The starting design was a 63-residue minibinder set against a Prevent-host-death protein from Cystobacterineae, which it met with one strand, a loop and two helices.

Target: MTPLPDARLALRRGQAVVLVTGRPLRILLPDATGFLTMKERAKRELRPDKTKDSFDMFAYVKLVGPQSVRASLLQAGEAGRALRDRLLTLFWNTEAPGPRDVIRYAASLDADEQALLAQAAVDLFAEL

Starting binder: SLPDKYPILEVKDRDVARALADHFRKNGIPVELRRDDEGDSLILVDPSVSDRTVQDTVVGFFN

Co-folded model of the target and the binder:
Amino acid sequence: MTPLPDARLALRRGQAVVLVTGRPLRILLPDATGFLTMKERAKRELRPDKTKDSFDMFAYVKLVGPQSVRASLLQAGEAGRALRDRLLTLFWNTEAPGPRDVIRYAASLDADEQALLAQAAVDLFAEL
Amino acid sequence: SLPDKYPILEVKDRDVARALADHFRKNGIPVELRRDDEGDSLILVDPSVSDRTVQDTVVGFFN
């Protein structure tokens, strides 16, 4: 079992802004290419039946912003484009494994809410 | 409205906010989840919780 990489490297690059009352708080998140590489591999190879890895990818891209993630993937060249293609496949349509995992992880949604969330996940990753 | 001394995390996605709030609670950090009329979700964190603990807890959500 290969250990998960690499929190030390990821923490050097990531950034999100979370507002707190009376002051902004900057949250340092892992590097986008590094994080998504790790999670996509975990979903594909290590624990495909777990739903959290897909939800984490969705939450990460939502928090960081798809434009920033796209820029990071482009900077990674051929490996980044390959990762982008695998992410687009994972979230290709509402029946793909990515959106299905997202709605299963989110729990307590009715069918209409699930359909909206699944489509939102597809639309988010289409922007990469 | 809540006292202005409580930290508030603003999370644009309702489902991410709920999952993140659950994560804080699992780590023993009391939070309250509220939704404003503009659709943003607010996570209200106990005022005894330091900024560093908030930072580490959010990062830990993604582990």

The structures, and which way each change moved binding, came from computation and were never checked by experiment.

On the binder's first strand, I8 rested against target T21, and D13 in the following loop lay against target F58 and K62. The first helix set V16 among target F58, A59 and L63, while R14 paired with target E113. The second helix ran from D51, salt-bridged to target R23, to F62, whose ring sat in a pocket of target L29, F35, D56, A59, Y60 and L63.

The first mutant, D13Y, was predicted to destabilize the complex. It replaced the small acid beside target F58 and K62 with a bulky, neutral ring. The mutant could not be placed reliably on the target, so poor fit was only a possible cause.

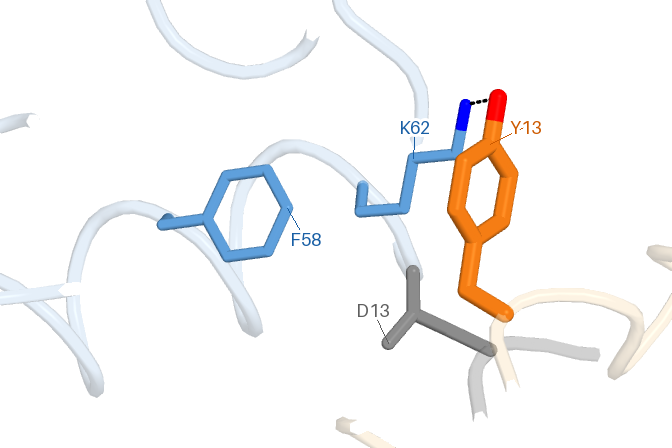
D13Y beside target F58 and K62, with the old side chain gray, the new one orange and target residues blue. Here and below, any dashes link polar atoms that lie close in one sampled model; the text goes by what most predictions agree on, which may be fewer bonds.

P3E+I8V+D15Y was predicted to stabilize the complex greatly and became the current lead. Where D15 had touched only target L117, Y15 reached L109 too, and a ring plausibly suited two leucines better than a carboxylate did. V8 merely grazed target T21 and R23, and position 3 made no lasting contact in either form. The swaps came together, so none could be credited alone.

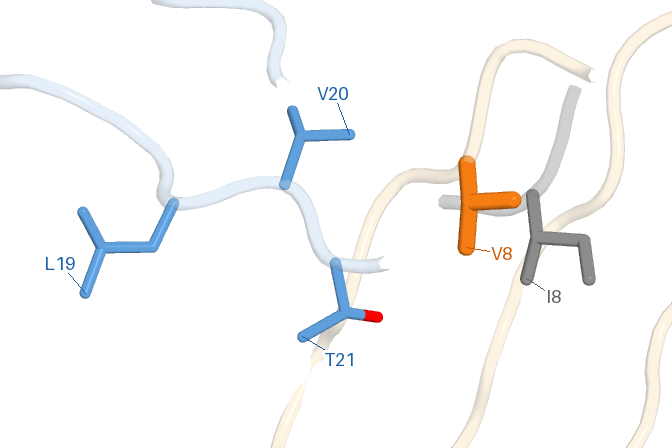
I8V with target L19, V20 and T21.

Adding P7T was predicted to stabilize the complex further, and it was carried forward. Proline had leaned on target R23; threonine hydrogen-bonded to it and touched target V20. V8 gained a backbone hydrogen bond with target T21 and D13 a salt bridge with target K62, although L9 left target I27. Removing proline may have freed the strand to pair with the target's backbone.

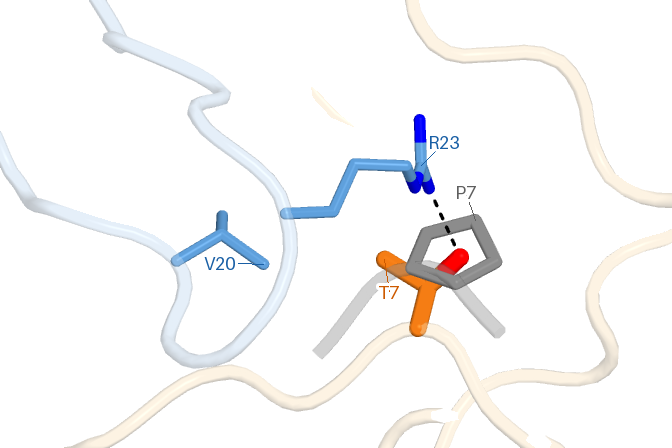
P7T with target V20 and R23.

With F62W, the prediction was a strongly destabilized complex. Tryptophan kept the same pocket partners, but V8 lost its backbone bond to target T21, and V16 and F61 came away from target F58 and F55, respectively. Accommodating the larger ring probably shifted the rest of the binder.

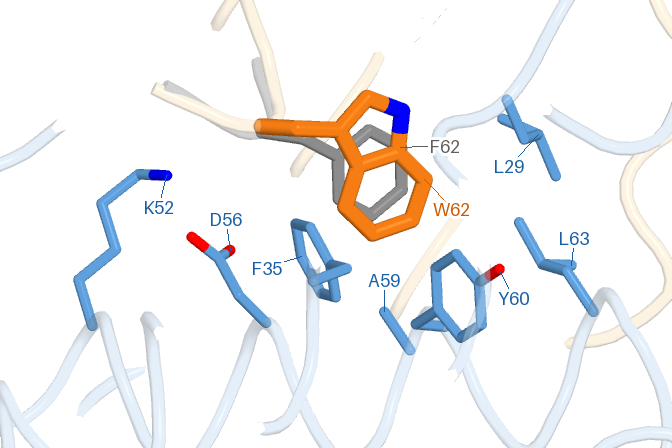
F62W among target L29, F35, K52, D56, A59, Y60 and L63.

T7E+D13E+N63H was predicted to destabilize the complex. E7 formed a salt bridge with target R23 but gave up target V20, while E13 stayed against target F58 and K62 without its salt bridge. H63 retained the backbone bond to target K39. The new ion pair may not have repaid those losses.

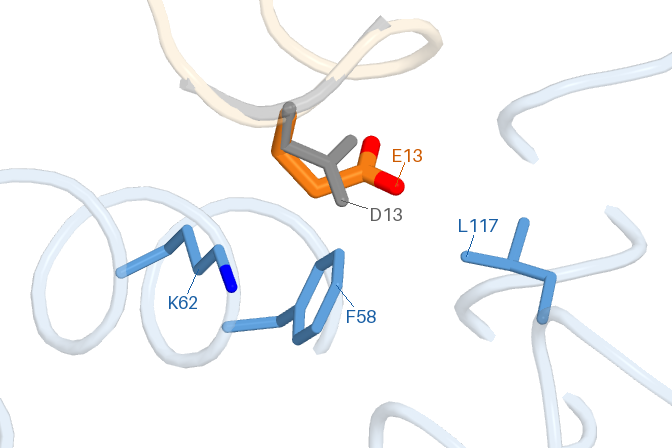
D13E with target F58, K62 and L117.

The swap F62S was predicted to destabilize the complex severely. No dependable binding arrangement emerged, but a small, polar serine would presumably leave the phenylalanine's largely hydrophobic pocket unfilled.

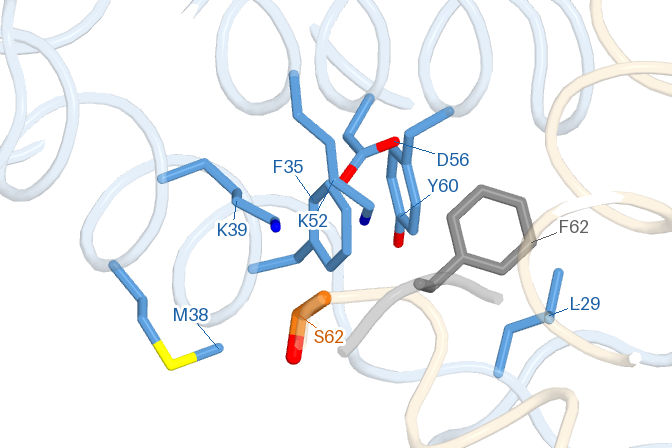
F62S with target L29, F35, M38, K39, K52, D56 and Y60.

On the second helix, Q55R destabilized the modelled complex. Glutamine had lain against target I27, whereas arginine touched target L25. E3 picked up a hydrogen bond to target T21, but F62 lost target D56, suggesting that the longer side chain disturbed how the helix sat.

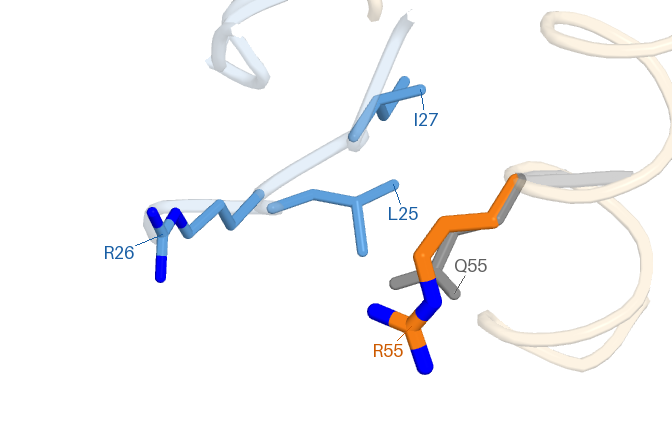
Q55R with target L25, R26 and I27.

At the binder's C terminus, N63W was predicted to destabilize the complex. Tryptophan found target P30 and M38, but the backbone hydrogen bond to target K39 disappeared. Extra nonpolar contact was apparently a poor trade for that bond.

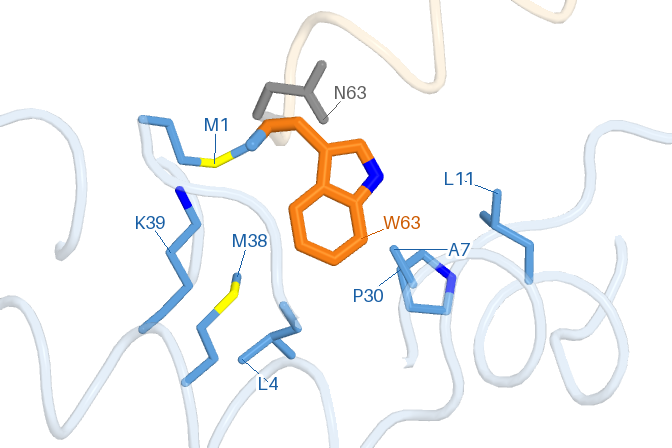
N63W with target M1, L4, A7, L11, P30, M38 and K39.

Back on the first strand, E10K was predicted to stabilize the complex, making this mutant the current lead. Glutamate had only brushed target V18, L19 and T21; lysine settled against T21 and made a backbone-to-backbone hydrogen bond with L19. L9 also reached target L19, E3 bonded to target T21, and V16 touched target K62. Because the new bond at position 10 used main-chain atoms, lysine probably helped indirectly, by letting the strand pairing extend.

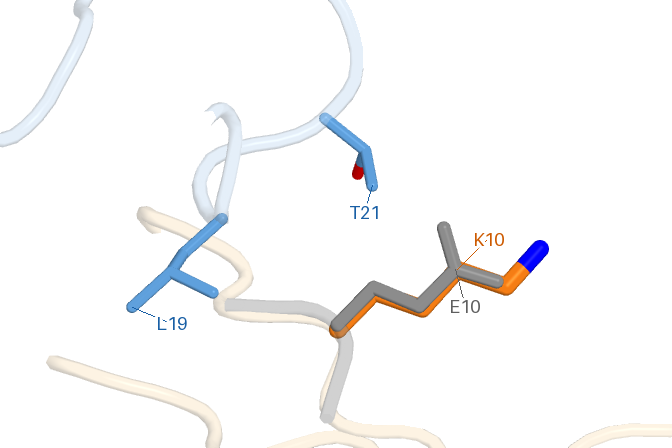
E10K with target L19 and T21.

Against that lead, Y15H+P30D+D51E was predicted to destabilize the complex. H15 still touched target L109 and L117, E51 kept the aspartate's contacts with target R23 and L25, and position 30 stayed out of contact. K10 no longer rested on target T21, nor V16 on target K62, but these losses could not be traced to one swap.

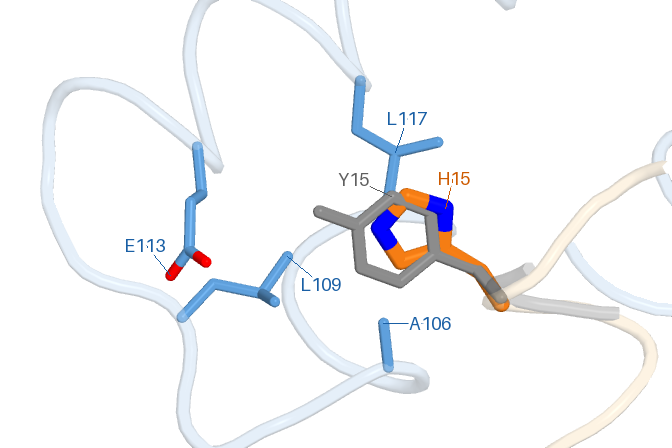
Y15H with target A106, L109, E113 and L117.

For D13R+D51T+F61Y, a large destabilization was predicted, with no trustworthy placement of the binder. The two aspartates had paired with target K62 and R23, and neither replacement could supply their negative charge. Tyrosine also added a hydroxyl to the ring that had met target F55. Lost charge pairing was a reasonable explanation, though the effects were not separated.

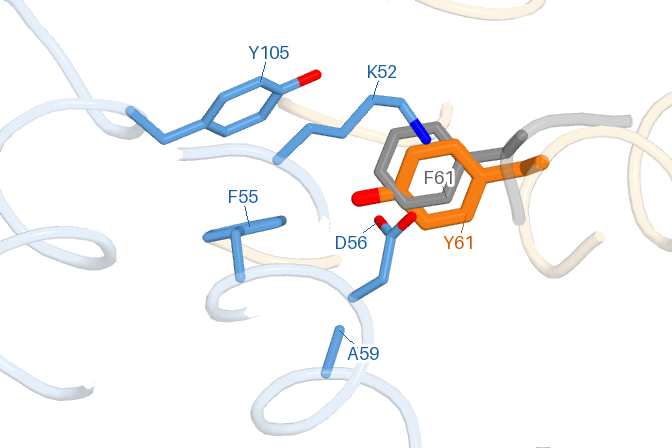
F61Y with target K52, F55, D56, A59 and Y105.

A19G left the predicted stability of the complex essentially unchanged, and the current lead stayed. Glycine gave up alanine's contact with target F55, suggesting that this methyl group contributed little.

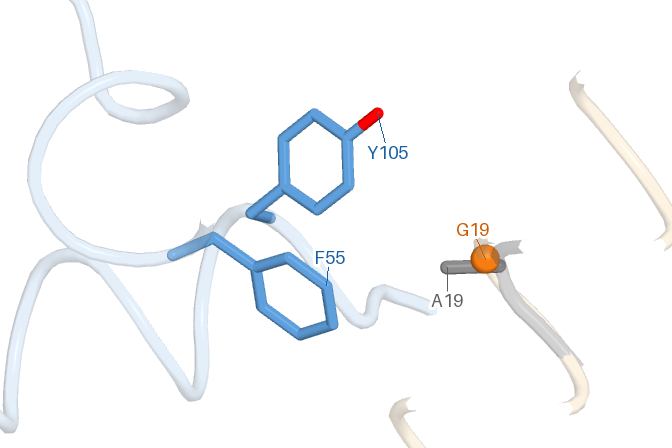
A19G with target F55 and Y105.

Y6P+Y15D+V16L was predicted to destabilize the complex sharply, and its bound position was uncertain. Y6 had made no stable contact, though proline could have constrained its loop. Aspartate removed the ring from target L109 and L117, and leucine may have crowded the valine's site among target F58, A59, K62 and L63.

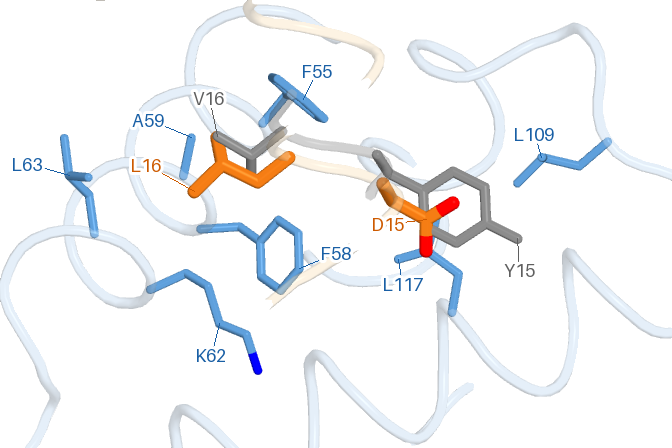
V16L and Y15D with target F55, F58, A59, K62, L63, L109 and L117.

Taken alone, D51E was predicted to destabilize the complex greatly. Glutamate kept the salt bridge to target R23 and the contact with target L25, but T7 lost both target V20 and its bond to R23, and E3 moved from target T21 to G22. Since positions 7 and 51 shared that arginine, the longer acid may have unsettled the strand. The earlier triple mutant containing D51E kept those T7 contacts and suffered less, so the effect seemed to depend on context.

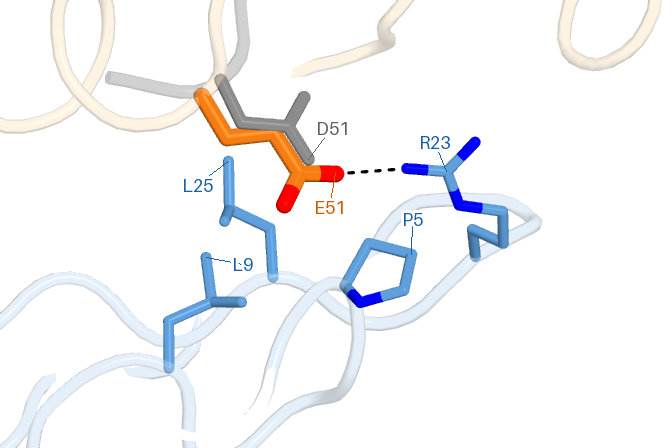
D51E with target P5, L9, R23 and L25.

In the loop, D13I strongly destabilized the modelled complex. Isoleucine still lay against target F58 and K62 but could not form the salt bridge, and V16 lost target K62 and L63. Together with the other swaps here, this suggested a preference for a short acid.

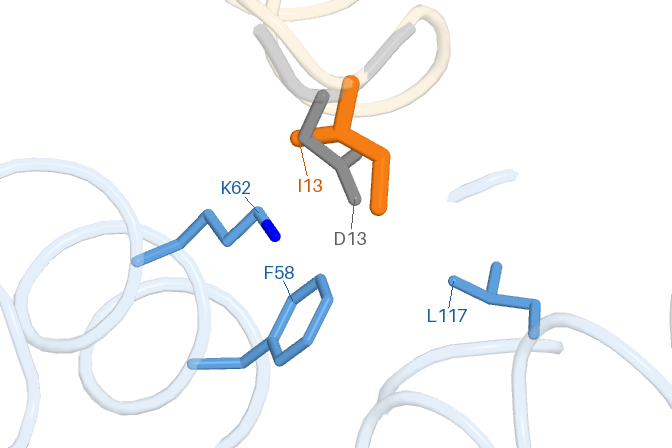
D13I with target F58, K62 and L117.

The charge reversal K26E was predicted to destabilize the complex heavily. Neither side chain held a contact with the target, and the only loss was between T7 and target V20. The contacts did not explain an effect this large.

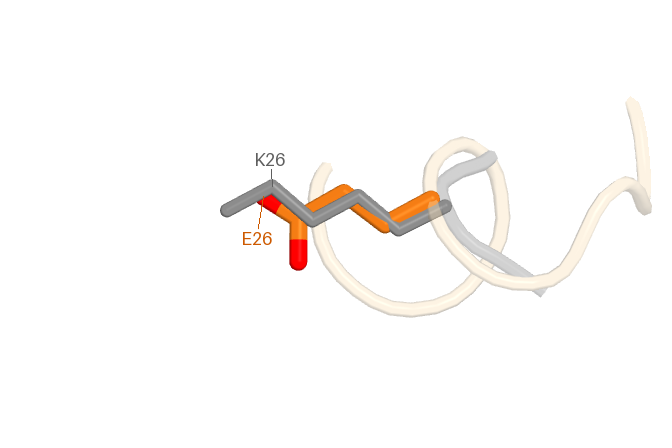
K26E, with no target residue near enough to be drawn.

The best design overall was the lead established by E10K. It carried P3E+P7T+I8V+E10K+D15Y and was predicted to form a far more stable complex than the start, with a confidently modelled interface.

Final binder: SLEDKYTVLKVKDRYVARALADHFRKNGIPVELRRDDEGDSLILVDPSVSDRTVQDTVVGFFN

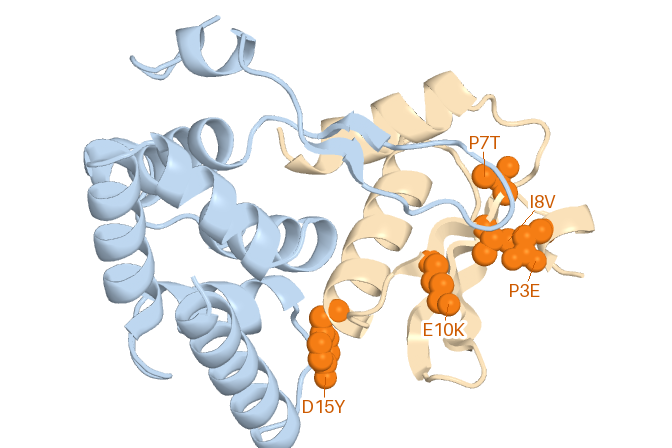
The whole final complex, with the target pale blue, the binder pale orange and side chains that differ from the start as orange spheres.

The predictions favored a binder whose first strand paired with target L19 to T21 through the backbones of V8 and K10, with threonine at 7 bonding to target R23. They favored short acids at 13 and 51, facing target K62 and R23. On the first helix, the preferred design placed tyrosine at 15 against target L109 and L117 and a compact valine at 16, though neither position was varied alone, while R18 bonded to the backbone of target A106 and A107. The second helix did best with glutamine at 55, F61 against target F55, and phenylalanine at 62 filling the pocket.

The predictions argued against a much larger or smaller side chain at binder position 62, lengthening or removing either acid, proline at 7, arginine at 55 and tryptophan at 63. Glutamate at 26 was also strongly disfavored, even though it lay away from the interface.